Mutating a minibinder against a DUF1599 domain-containing protein

A phenylalanine in a loop marks one end of the binding site on this DUF1599 domain-containing protein. From there, the site follows a helix past a methionine toward several positively charged side chains.

Target sequence: MDELYEKISPVFREVTEIAIKKSQDYNNGQDIPESRAIYFPFGLISYAQMIHTKSQRLNSLAKQTKSPNNESIRDTLLDLINYACFAVEAIDKGEI

Starting minibinder, 87 residues: SSSDEEISAEEVKKVVKKMKEISEILYNYDDDEDAEDALGEIKDRAIDILEEFGGSKKVVRQVFFLVEDYADVLGLPFPDELRERFQ

This is the structural model for those sequences.
Amino acid sequence: MDELYEKISPVFREVTEIAIKKSQDYNNGQDIPESRAIYFPFGLISYAQMIHTKSQRLNSLAKQTKSPNNESIRDTLLDLINYACFAVEAIDKGEI
Amino acid sequence: SSSDEEISAEEVKKVVKKMKEISEILYNYDDDEDAEDALGEIKDRAIDILEEFGGSKKVVRQVFFLVEDYADVLGLPFPDELRERFQ
Repeated sequence: MDELYEKISPVFREVTEIAIKKSQDYNNGQDIPESRAIYFPFGLISYAQMIHTKSQRLNSLAKQTKSPNNESIRDTLLDLINYACFAVEAIDKGEI
Repeated sequence: SSSDEEISAEEVKKVVKKMKEISEILYNYDDDEDAEDALGEIKDRAIDILEEFGGSKKVVRQVFFLVEDYADVLGLPFPDELRERFQ
């Protein structure tokens, strides 16, 4: 159990760091956005659309004849994880 | 001064269907192809959505978020025409 935690926790730390950095960039100097809803204005369907987008990009990378850039694959997956986390958070807050 | 138009759940479904068409462009995109041509097609599809539904600020934000994400994937700047016409 601890071994699995040690293997995957750095990934979730990185996901969290990406979410914080993107929030700062989109805030344009403001401290914290009021709600995740400003980025996902139609509830569950907005989250589903952005998750779908990342899945489609991953499929595109996977079917290319040349080796895809591993950084591009990682970035796609990290964004997908973040969007899923945001959707779960919105459910837990009763926003969707 | 600008008003923000209400959008029905049915209209949201139409917007999302059209956004899925944009996602198909990148699903079918081969990295050997011209990234600027792909972003141009994405921009044209985004304009089509926003000409019909861009009176809703929520639609504008959702479409802009999608286009910005794809521009970043393609390594290109966000299309200026979208900001100039719909922001």

Binder helices 1 and 3 lie along this surface and meet at that phenylalanine, target F42. All structures and binding outcomes here are computed, not measured. Each round mutates the parent, the best design so far. Residues belong to the binder unless marked as the target's.

1. Problem: Classify the predicted effect of S23->E, E24->M, L66->D and D69->N on binding as increased, decreased or unchanged. Solution: Greatly decreased. In the parent, S23 and E24 hydrogen-bond to the target helix, L66 rests on target T53, and D69 forms a salt bridge with target K54. The variant cannot be placed reliably, so its contacts are unknown.

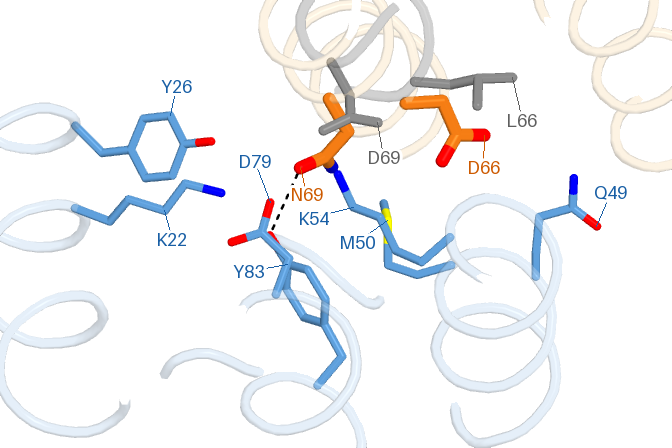
D69->N and L66->D near target Q49, M50 and K54, with old side chains gray, new ones orange and target residues blue. In every panel, a dashed line is a polar contact in that particular model; some don't hold up in repeat predictions, and the text doesn't count them.

2. Problem: Could you say whether the binder is predicted to attach better after S23->Y, Y27->D, Q62->L and V73->W? Solution: No, it attaches less well. Its placement is uncertain. Tyrosine may crowd the spot where S23 bonds to target Q49 and T53, and leucine's side chain cannot reproduce Q62's hydrogen bond to target S46.

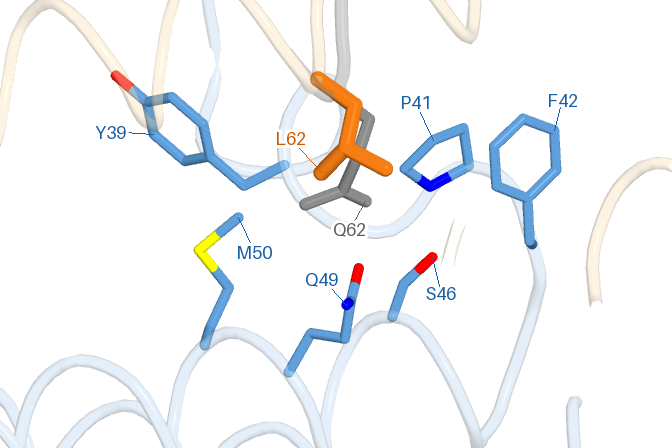
Q62->L beside target P41, F42 and S46.

3. Problem: Does the variant with V16->E, Y27->F, D31->E and D69->L outperform the parent in predicted binding? Solution: No, it underperforms. No dependable arrangement emerges. Possible costs include a charge where V16 touched the hydrophobic target I45, and the loss of the acid facing target K54.

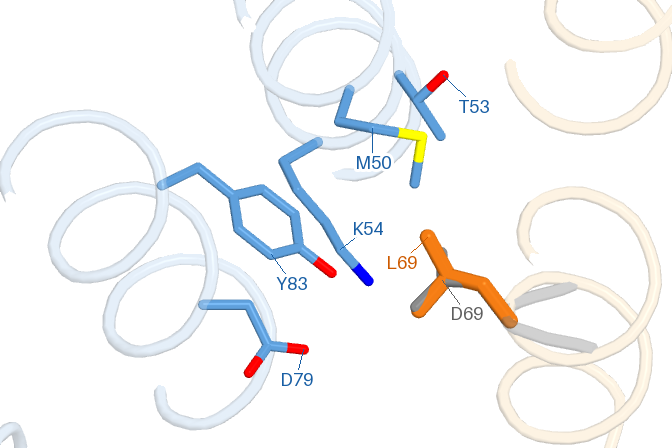
D69->L near target M50 and K54, with the variant overlaid on the parent's pose.

4. Problem: How do V12->F, E24->K, N28->G and D69->E change predicted binding? Solution: It decreases. The model is too uncertain to show why, though phenylalanine may be too large where V12 meets target F42, and glycine may loosen the end of helix 1.

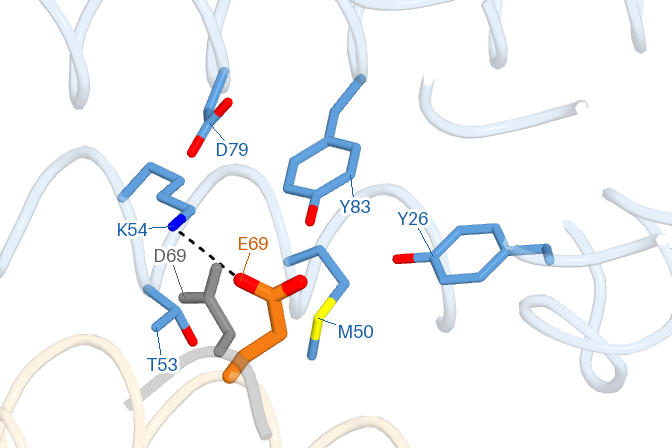
D69->E near target M50, K54 and D79.

5. Problem: Is the binder expected to attach better after R61->S, Q62->E and F65->G? Solution: No, far less well. In the parent's helix 3, R61 touches target I38, Q62 touches target P41 and F42, and F65 nestles among target F40, M50 and Y83. Stripping away much of this packing plausibly hurts, but the new geometry is unresolved.

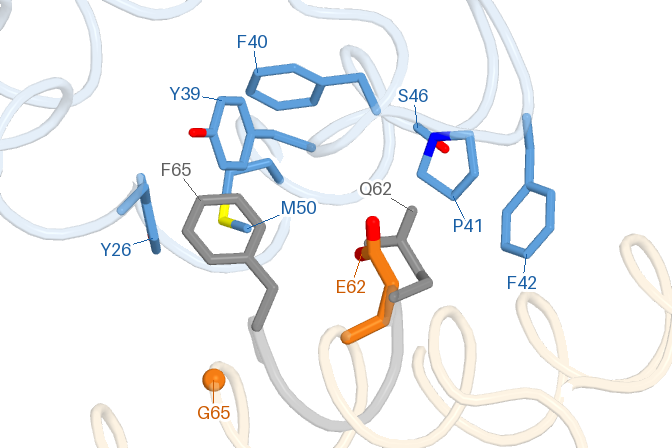
Q62->E and F65->G near target F40, F42 and M50.

6. Problem: Do V12->W, Y27->F, D31->A and D32->E let the binder outperform the parent in modelled binding? Solution: No, it underperforms badly. Alanine cannot keep D31's salt bridge to target R57, and tryptophan adds bulk near target F42. Without a trustworthy complex, these remain possible explanations.

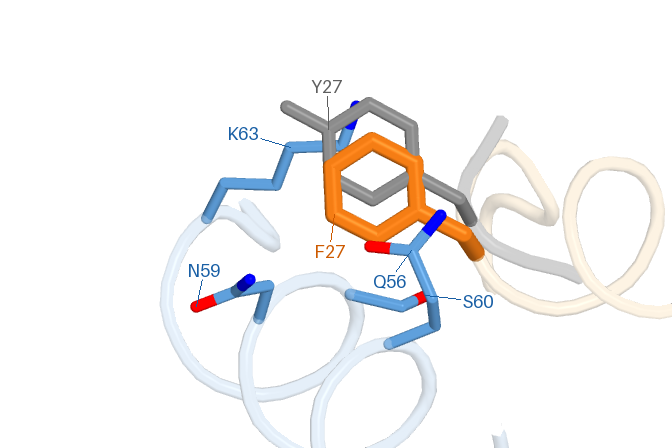
Y27->F near target Q56, N59 and K63, with the variant overlaid on the parent's pose.

7. Problem: Is predicted binding increased, decreased or unchanged by Q62->M and V73->D? Solution: Increased, and both mutations carry forward. M62 stays against target P41 and F42 and trades a hydrogen bond to target S46 for packing. D73 keeps valine's contact with target R57 and adds a salt bridge, while Y70 leaves target T53. Flexible methionine may suit the hydrophobic loop, and aspartate the positive patch, but their effects cannot be separated.

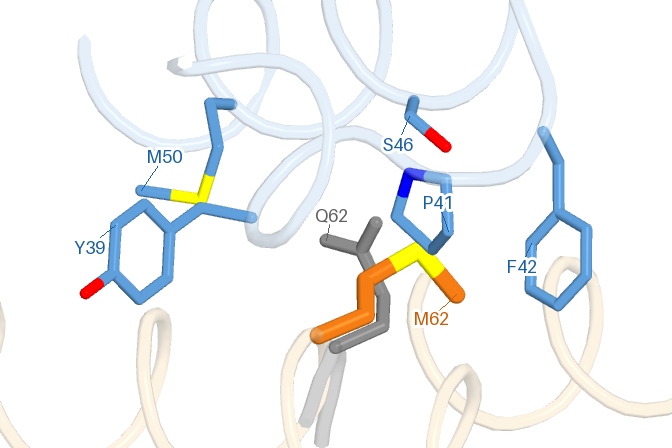
Q62->M beside target P41, F42 and S46.

8. Problem: Could you say whether K20->N, E24->D, N28->D and F53->Y improve predicted attachment? Solution: Yes, it attaches better, and this becomes the parent. K20 only grazed target Q49, whereas N20 rests on target H52. E24 had come to merely brush target Q56, whereas D24 hydrogen-bonds to target H52 and Q56. Shorter polar side chains seem to fit here. D28 still only skims target K63, and Y53 makes no lasting contact.

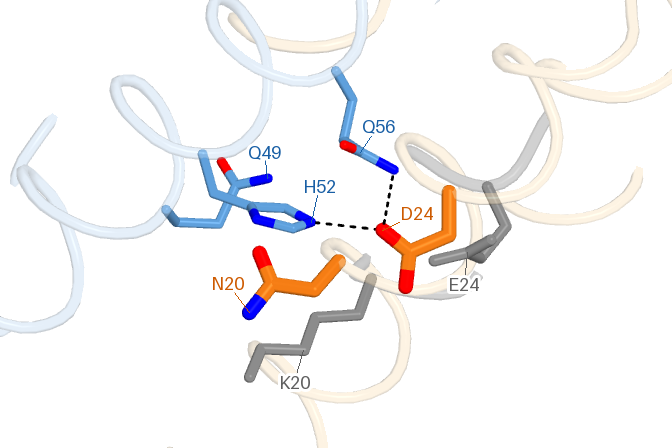
E24->D and K20->N facing target Q49, H52 and Q56.

9. Problem: Does the variant with D24->Q, D31->E, F65->N and D69->E outperform the parent in computed binding? Solution: No, it underperforms. Q24 loses the bond to target H52, and E31 the bridge to target R57. Where F65 touched target Y39, F40, M50 and Y83, N65 reaches only the first. E69 retains the bridge to target K54 and packs more broadly, apparently without compensating.

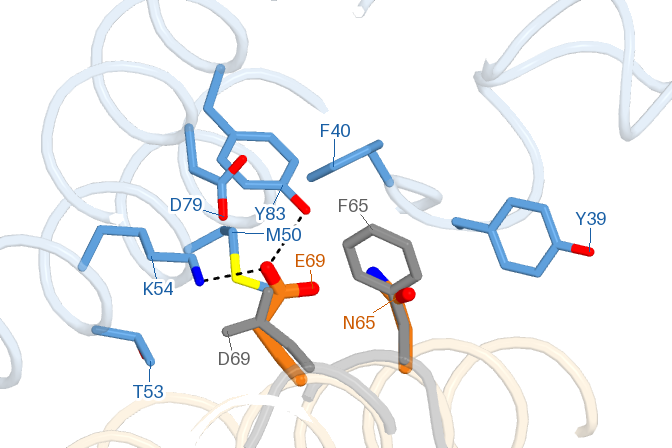
D69->E and F65->N near target Y39, M50, K54 and Y83.

10. Problem: How would you classify the predicted effect of V12->W, F65->I, D69->L and D73->E on binding? Solution: Decreased. The binder shifts, and I65 touches target P41 instead of the aromatic cluster. L69 gives up the polar links to target K54 and Y83. E73 bridges to target K54 but no longer to target R57, while W12 still meets target F42. Helix 3 may have lost its anchoring.

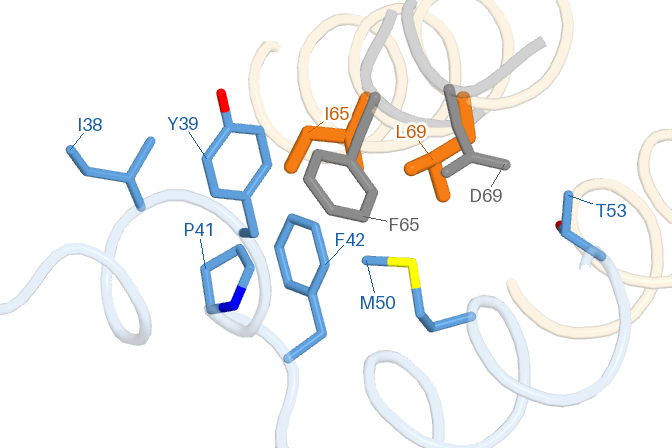
F65->I and D69->L near target P41, M50 and T53, with the parent overlaid on the new pose.

11. Problem: After I7->V, L66->N and D69->E, is the binder predicted to attach better? Solution: No, less well. N66 exchanges packing against target M50 and T53 for a hydrogen bond to target Q49, perhaps a poor trade. V7 and E69 keep their predecessors' partners, but D24 loses its bond to target H52 and D31 its bridge to target R57.

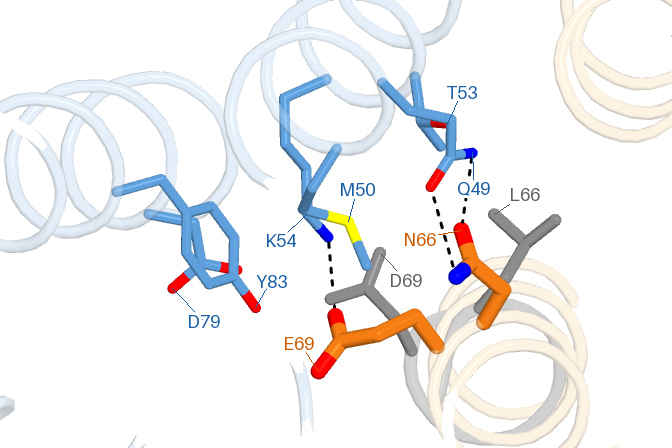
D69->E and L66->N near target Q49, M50 and K54.

12. Problem: With D24->E, Y29->W and D31->E, does modelled binding surpass the parent's? Solution: No, it falls short. E24 bonds to target Q56 but misses target H52, again suggesting that length matters. W29 loses the backbone hydrogen bond to target S60 and E31 the bridge to target R57, and neither finds a stable new partner.

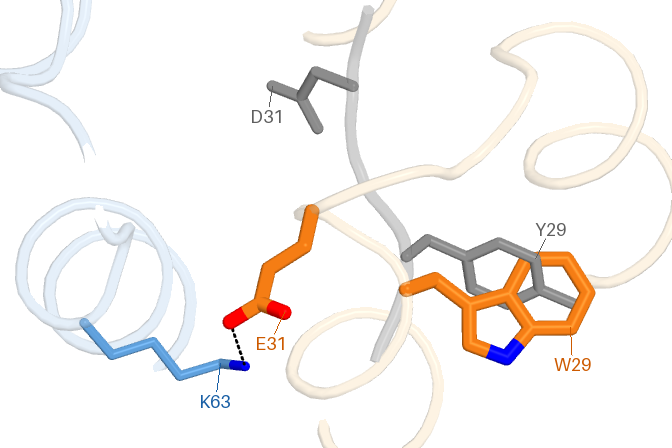
D31->E and Y29->W with target K63, the parent overlaid on the new pose.

13. Problem: Do S56->E, L66->K and D73->S leave predicted binding increased, decreased or unchanged? Solution: Increased, and all three are kept. K66 preserves leucine's packing against target M50 and adds hydrogen bonds to target Q49 and T53. Lysine's long hydrocarbon stem and polar tip may supply a combination that aspartate and asparagine could not. E56 has no persistent contact, and S73 surrenders the bridges to target K54 and R57 but also removes a like charge near target D79, which may contribute.

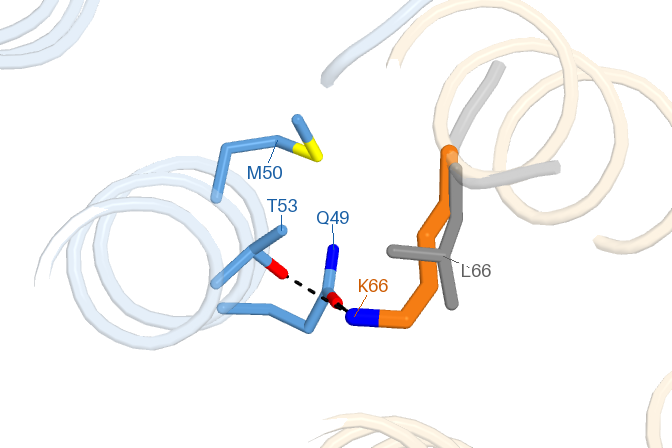
L66->K beside target Q49, M50 and T53.

14. Problem: Could you say whether expected attachment is better after M19->N, D30->Y, D69->Y and Y70->E? Solution: No, it is much worse. The parent's M19, D30 and Y70 lie against target Q49, Q64 and T53, respectively, and D69 pairs with target K54. Losing that charge pair may matter, but the variant's position is too doubtful to tell.

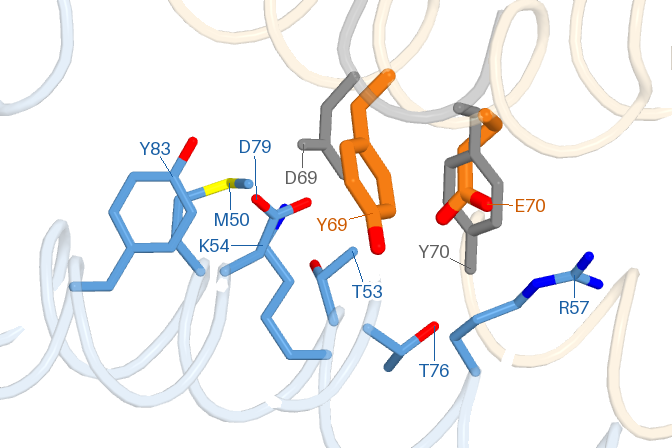
D69->Y and Y70->E near target T53, K54 and Y83.

15. Problem: Does the variant with D31->V and F65->L outperform the parent in predicted binding? Solution: No, they perform alike, and the parent stays. V31 replaces a salt bridge with packing against target R57 and L61. L65 loses target Y83 but holds target Y39, F40 and M50, suggesting that an aromatic ring is not essential.

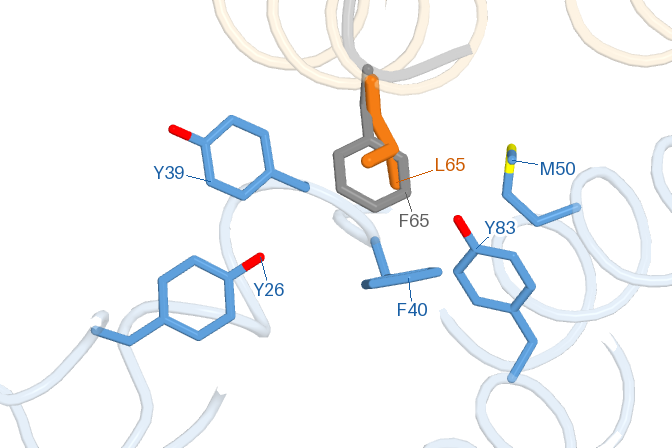
F65->L among target Y39, F40, M50 and Y83.

16. Problem: What is the predicted effect of S23->A and K58->L on binding? Solution: A large decrease. A23 touches target T53 without serine's hydrogen bond, and L58 keeps target P41 but loses target F42. The links from N20 and D24 to target H52 also disappear, so the damage may spread along helix 1.

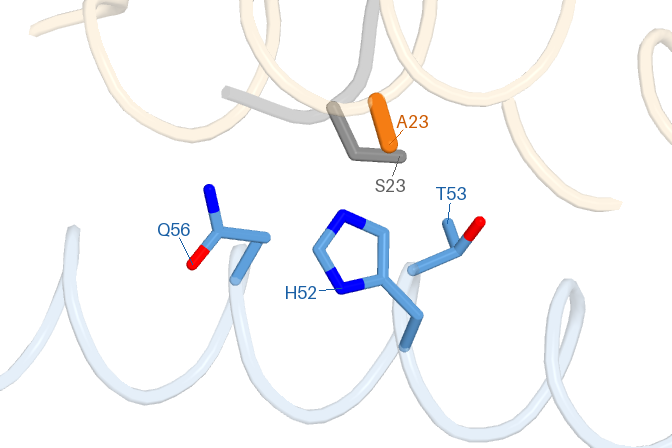
S23->A beside target H52, T53 and Q56.

17. Problem: Is the binder predicted to attach better after I7->Y, M19->F, Y27->D and F65->M? Solution: No, far less well. D27 gains a salt bridge to target K63 but abandons tyrosine's packing across target N59, S60 and K63. M65 loses target Y83, and N20 leaves target H52. Y7 and F19 both touch target F42, apparently without offsetting these losses.

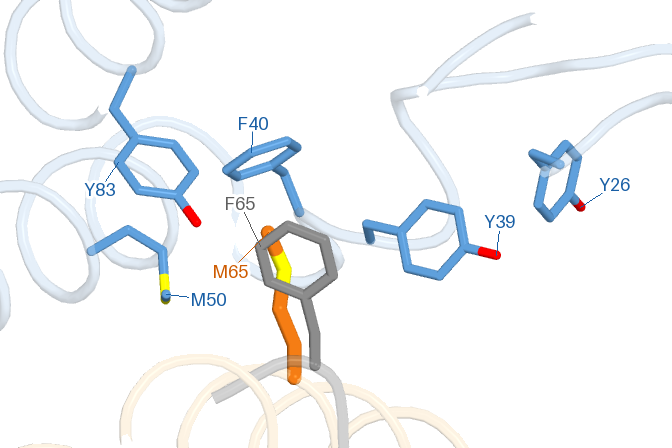
F65->M among target Y39, F40, M50 and Y83.

The best design comes from round 13 and is predicted to bind far better than the start. It carries K20->N, E24->D, N28->D, F53->Y, S56->E, Q62->M, L66->K and V73->S.

Final sequence: SSSDEEISAEEVKKVVKKMNEISDILYDYDDDEDAEDALGEIKDRAIDILEEYGGEKKVVRMVFFKVEDYADSLGLPFPDELRERFQ

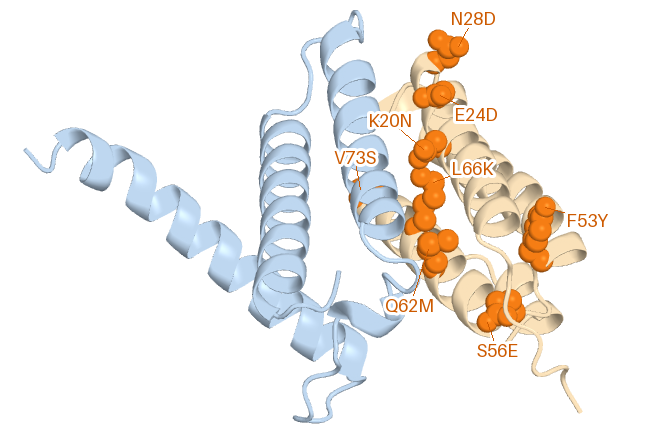
The final complex, with the target pale blue, the binder pale orange and side chains that differ from the start as orange spheres.

On helix 3, the predictions favor methionine at 62 against target P41 and F42, and phenylalanine or leucine at 65 against target Y39, F40 and M50. They favor a long, polar-tipped lysine at 66 and aspartate at 69 facing target K54 and Y83. On helix 1, they favor small polar residues, N20, S23 and D24, opposite target H52, T53 and Q56, followed by Y27's broad ring. The salt bridges from positions 31 and 73 appear dispensable.

The predictions discourage bulky rings at 12, longer side chains at 24, tiny or polar ones at 65, short polar ones at 66, and replacing S23, Y27 or D69. Because every round combines mutations, each of these single-position preferences remains an inference.